Interviewer: The target is an acyl carrier protein from Burkholderiales: MNASPSQTASLQADTVSDWLVDYLARKLSIDPKKIDTEATFAEYGVDSMIAIVMSGDLSSWAACDLNPTALYEYPSISALSQHICELKGQGALAAGSMA

The starting antibody Fv is: VH: QVQLVQSGAEVKKPGASVKVSCKGSGYYFRRYSIHWVRQAPGQRLEWIGEIYPYDGETRYNQKFKGRVTLTVDISASTAYMELSSLRSEDTAVYYCARNRLYGNRLDIWGQGTLVTVSS VL: DVVMTQSPLSLPVTPGEPASISCRSSQSLLDSEGYNYLNWYLQKPGQSPQLLIYGASNRASGVPDRFSGSGSGTDFTLKISRVEAEDVGVYYCMQSFETPYTFGQGTKVEIK

Designer: Every structure here, and every gain or loss in binding, is a computational estimate rather than a measurement.

Interviewer: With each chain numbered sequentially, would VH R100->Y be expected to raise or lower binding?

Designer: Lower it, most likely. In CDR-H3, R100 lies against target D36 and forms salt bridges with D36 and E38. Tyrosine lacks the charge for that, a plausible cause, though the variant cannot be placed reliably on the target.

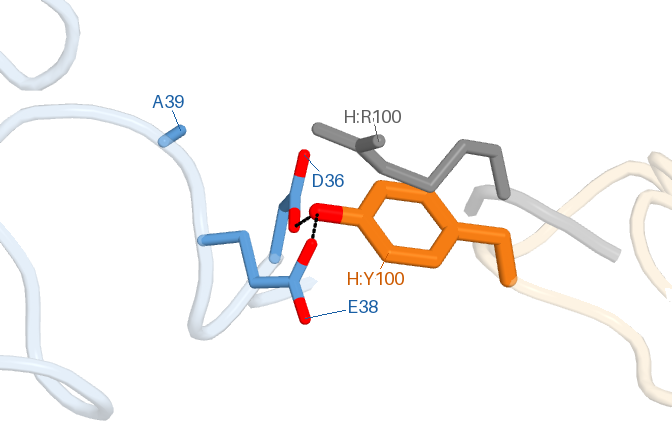
VH R100->Y, with the old side chain gray, the new one orange, and target D36, E38 and A39 blue. In every panel, a dashed line is a polar contact in that particular model; the discussion ignores those that don't recur across predictions.

Interviewer: Tell me if VH R100->N compromises predicted binding.

Designer: Yes, it is expected to. Asparagine is polar but short and neutral, so it cannot replace the salt bridges either. Its binding geometry is also uncertain, and arginine stays.

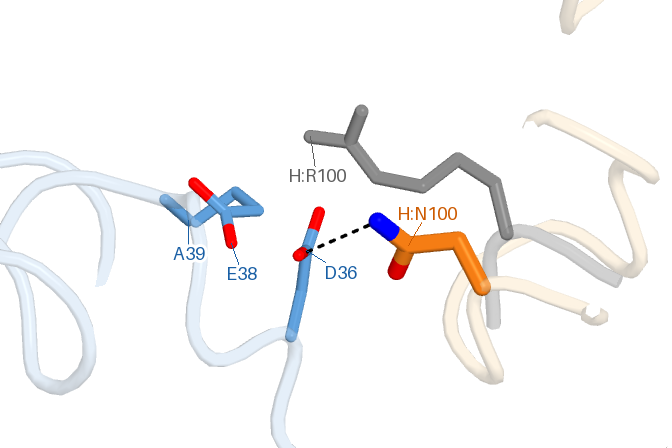
VH R100->N beside target D36, E38 and A39.

Interviewer: Is VH Y102->K an improvement or a regression?

Designer: A predicted improvement, and it becomes the running best. Neither residue at this CDR-H3 position touches the target consistently in this trial, so contacts don't explain the gain. Added positive charge may suit the acidic surface.

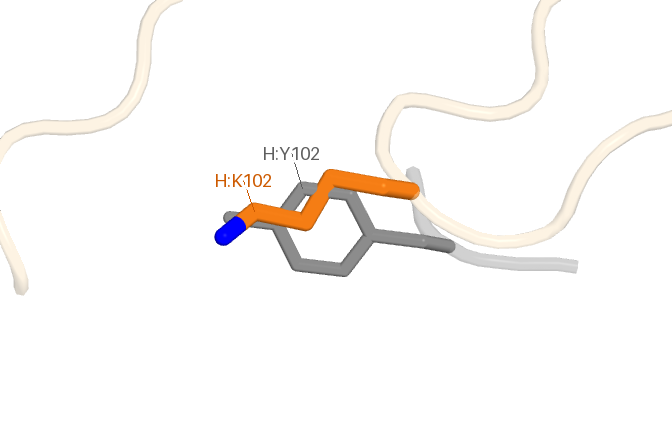
VH Y102->K, with no target residue near enough to draw.

Interviewer: What happens to modelled binding with VH Y32->F?

Designer: It likely rises sharply, and the mutation is kept. In CDR-H1, tyrosine hydrogen-bonds to target D36, T37 and the backbone of T37 and E38, while resting against D36 and E38. Phenylalanine retains only the packing against E38, but VH R31 now meets target T37, and VH R100 settles against E38. Perhaps the hydroxyl's bonds don't repay the cost of burying it, and removing it lets the neighbours fit better.

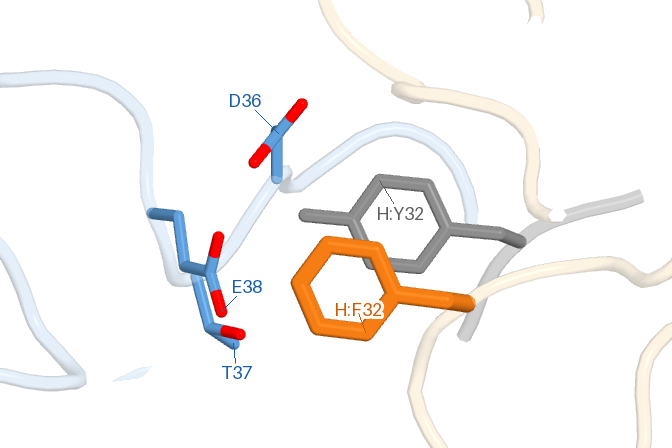
VH Y32->F beside target D36, T37 and E38.

Interviewer: Relative to the running best, would VH L101->Q be expected to raise or lower binding?

Designer: Raise it, most likely, so it carries forward. This CDR-H3 leucine lies against target I35 and D36, with its own backbone hydrogen-bonded to D36. Glutamine preserves both interactions with D36 and adds a hydrogen bond to the backbone of target K33. An amide seems well suited to this stretch of polar main-chain atoms.

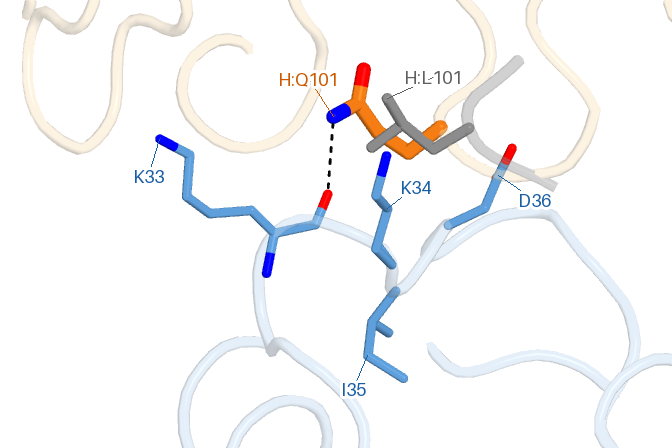
VH L101->Q beside target K33, K34, I35 and D36.

Interviewer: Is VH Y52->F expected to compromise binding?

Designer: Yes, predicted binding weakens, so tyrosine stays. Both rings sit against target K33 from CDR-H2, and the contacts leave the loss unexplained. Removing a hydroxyl evidently has different effects at different positions.

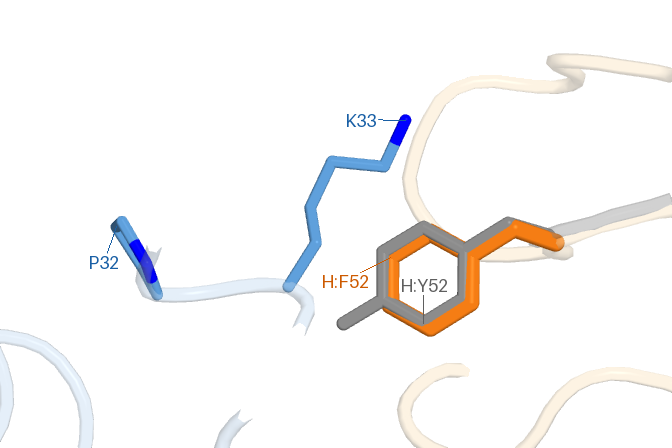
VH Y52->F beside target P32 and K33.

Interviewer: Is VH Q101->D a step forward or back?

Designer: A large step back in predicted binding. No dependable arrangement of the complex emerges. Aspartate may be too short to reach the target K33 backbone as glutamine does, and it would bring negative charge next to target D36.

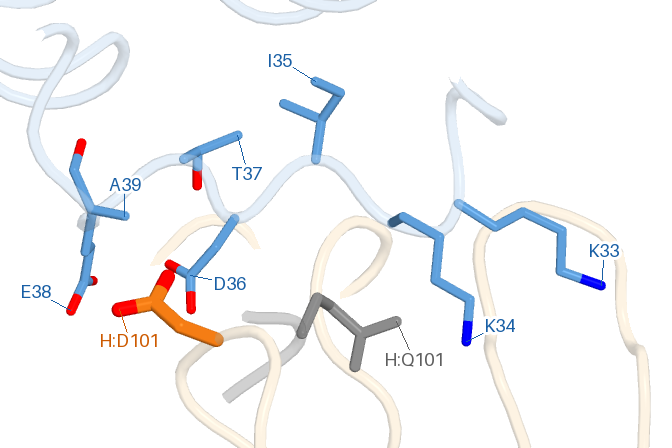
VH Q101->D laid onto the earlier design's pose, beside target K33 through A39.

Interviewer: What does VH Y54->W do to computed binding?

Designer: It likely falls steeply. This CDR-H2 tyrosine only grazes target D18, and the tryptophan variant has no trustworthy placement. The larger ring may not fit, but so faint a contact cannot establish the cause.

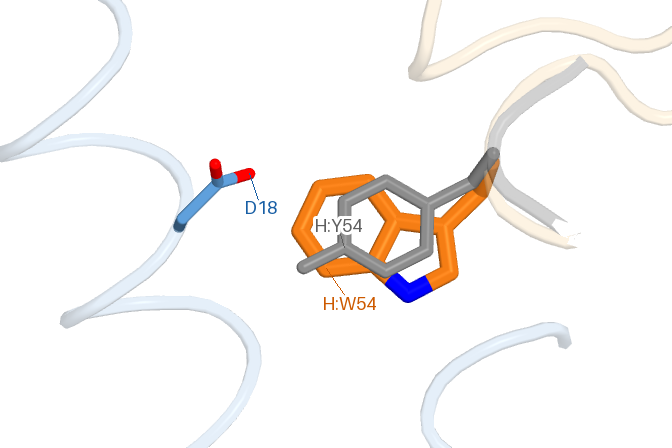
VH Y54->W laid onto the earlier design's pose, near target D18.

Interviewer: Is VH R100->P predicted to raise or lower binding?

Designer: Lower it greatly, most likely. In the running best, arginine forms a salt bridge with target D36, lies against E38 and hydrogen-bonds to its backbone. Proline merely rests against D36. VH Q101 and K102 also lose their backbone hydrogen bonds to D36, suggesting a distorted loop. New contacts from VH Y28, R30 and Q101 don't compensate. Like tyrosine and asparagine, proline removes the positive charge.

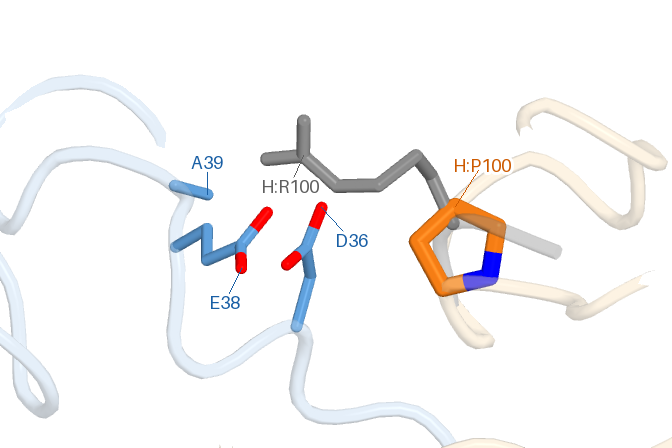
VH R100->P beside target D36, E38 and A39.

Interviewer: Tell me whether VH Q101->K compromises modelled binding.

Designer: Yes, severely, by the prediction. Lysine still bonds to the target K33 backbone and lies along K34, I35 and D36. However, the backbone hydrogen bonds from VH positions 101 and 102 to target D36 disappear, as does VH R31's contact with target T37. With both charges faring badly here, a neutral residue that preserves the loop's fit seems preferable.

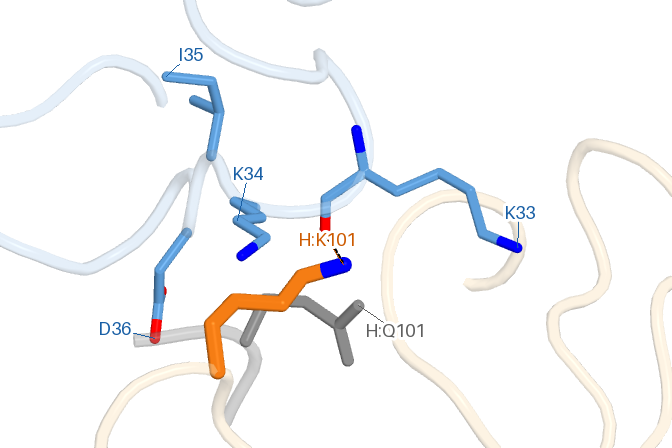
VH Q101->K beside target K33, K34, I35 and D36.

Interviewer: Is VH Y28->V an improvement or a regression over the running best?

Designer: A predicted regression. The CDR-H1 tyrosine spans D14, S17 and D18 on a target helix and hydrogen-bonds to D18. Valine hardly reaches D14. VH R30 gains salt bridges to target D14 and D18, apparently too little to replace the ring.

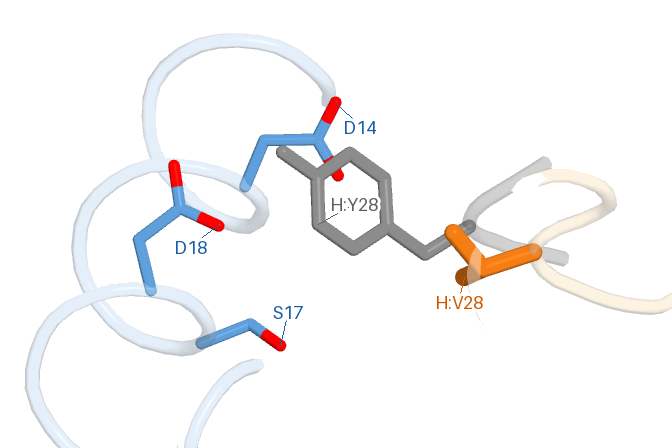
VH Y28->V beside target D14, S17 and D18.

Interviewer: What happens with VH Y28->H?

Designer: Predicted binding goes down. Histidine touches and hydrogen-bonds to target D14 and S17, but gives up D18, which VH R30 takes in a salt bridge. VH Q101 also loses its bond to target K33 and its packing against D36. Both replacements suggest that tyrosine's reach to D18 matters.

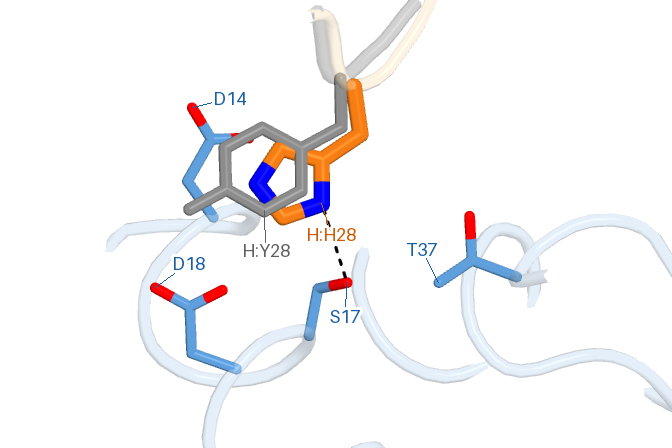
VH Y28->H beside target D14, S17, D18 and T37.

Interviewer: Would VH Y54->R be expected to strengthen or weaken binding?

Designer: Weaken it considerably, most likely. Like tyrosine, arginine only brushes target D18, forming no salt bridge despite its charge. Meanwhile VH Q101 loses its bond to target K33 and its packing against D36. Taken with the tryptophan result, this may mean VH Y54 helps shape the binding loops.

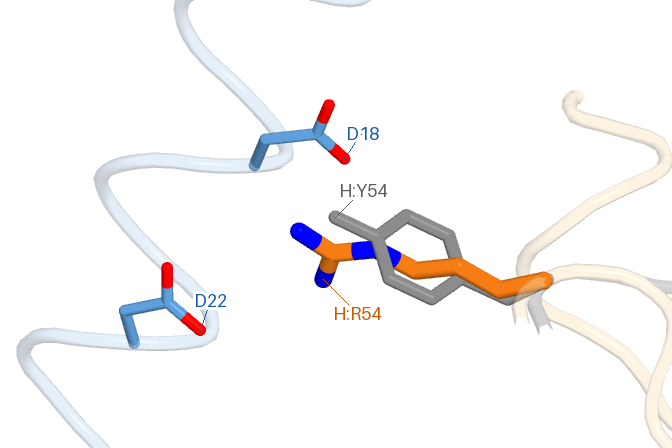
VH Y54->R near target D18 and D22.

Interviewer: Is predicted binding compromised by VH Y52->E?

Designer: Yes, the computed loss is large. The ring that supports target K33 is gone, and the complex cannot be modelled with confidence. Glutamate could in principle pair with lysine, but VH D55 and E57 already do, so another acid may crowd them with like charge. Neither replacement matches the intact tyrosine.

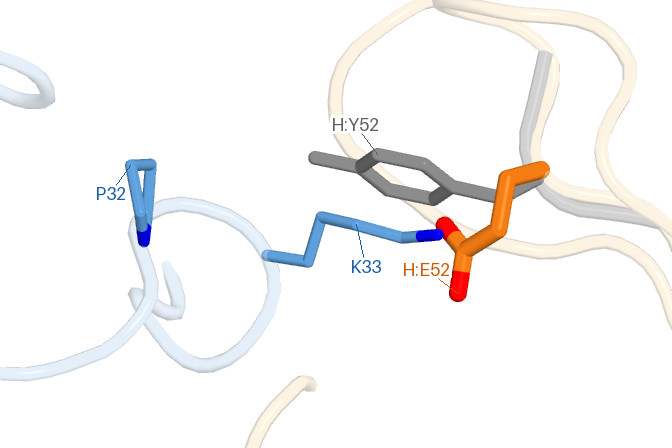
VH Y52->E laid onto the earlier design's pose, beside target P32 and K33.

Interviewer: Does VH N99->L improve on the running best or fall behind it?

Designer: It is predicted to improve on it, and is kept. Neither residue has a lasting target contact, but others gain some: VH F32 meets target T37, VH R100 forms a salt bridge with E38, and VH Q101 hydrogen-bonds to the I35 backbone. Leucine may act indirectly by settling CDR-H3.

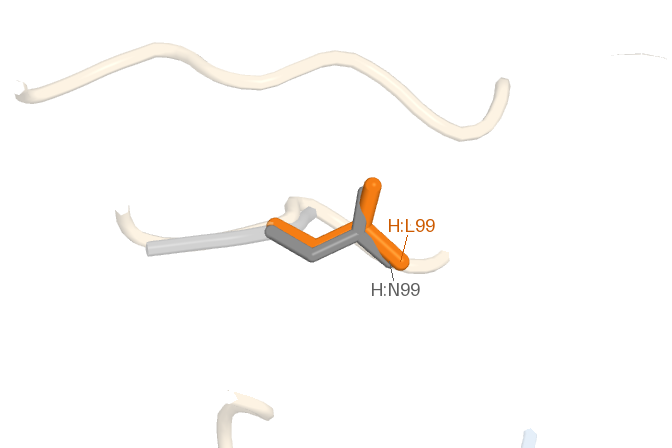
VH N99->L, with no target residue near enough to draw.

Interviewer: What happens to modelled binding in the VH R98->H variant?

Designer: It likely drops a long way, so arginine stays. At the base of CDR-H3, R98 forms a salt bridge with target E38, whereas the shorter, mostly neutral histidine holds no stable contact. VH R100 loses its own bridge to E38, and VH R31 leaves target T37. The acidic VH D107 no longer sits near E38, but that relief appears insufficient.

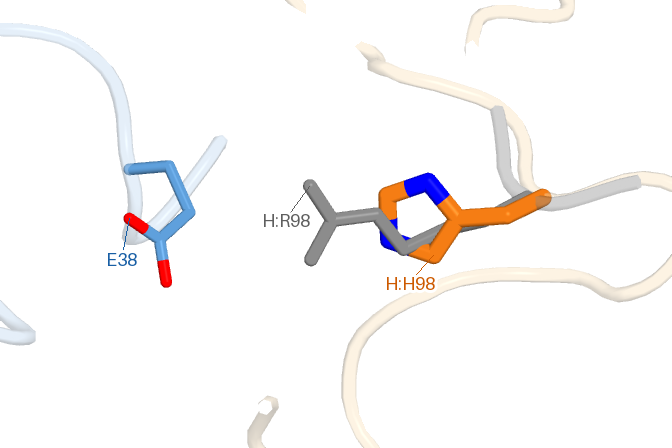
VH R98->H beside target E38.

Interviewer: Which design comes out best overall?

Designer: The one with VH Y32->F + N99->L + L101->Q + Y102->K, predicted to bind far better than the start, with a confidently modelled interface: VH: QVQLVQSGAEVKKPGASVKVSCKGSGYYFRRFSIHWVRQAPGQRLEWIGEIYPYDGETRYNQKFKGRVTLTVDISASTAYMELSSLRSEDTAVYYCARLRQKGNRLDIWGQGTLVTVSS VL: DVVMTQSPLSLPVTPGEPASISCRSSQSLLDSEGYNYLNWYLQKPGQSPQLLIYGASNRASGVPDRFSGSGSGTDFTLKISRVEAEDVGVYYCMQSFETPYTFGQGTKVEIK

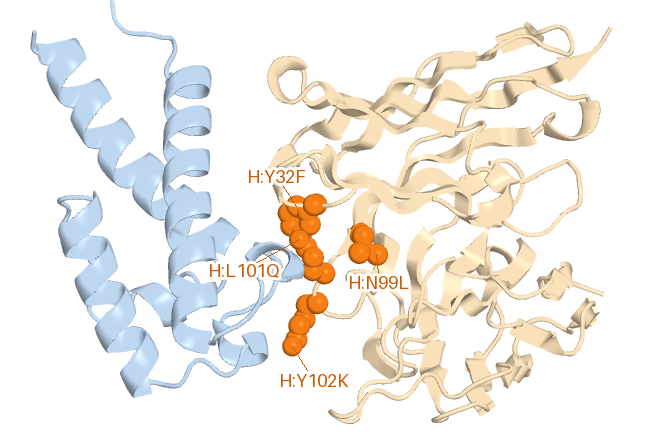
The whole final complex, with the target pale blue, the binder pale orange and side chains that differ from the start as orange spheres.

Interviewer: What does this target want from a binder?

Designer: The predictions favor charges matched to specific partners, all supplied by VH. Arginines at VH 98 and 100 engage target E38, with the latter also bridging to D36. VH R31 pairs with target D18, and VH D55 and E57 with target K33, though no trial varies those positions.

They also favor a CDR-H3 that follows the target loop closely: leucine at VH 99 in apparent support, neutral glutamine at 101 bonding to the target backbone, and lysine at 102, which in the final model lies against target D36, A39, E43 and Y44. Among the aromatics, they prefer phenylalanine at VH 32 against target T37 and E38, but tyrosine at VH 28, 52 and 54.

They argue against removing either of those CDR-H3 arginines, putting a charge at VH 101, or replacing those tyrosines, even one that scarcely meets the target.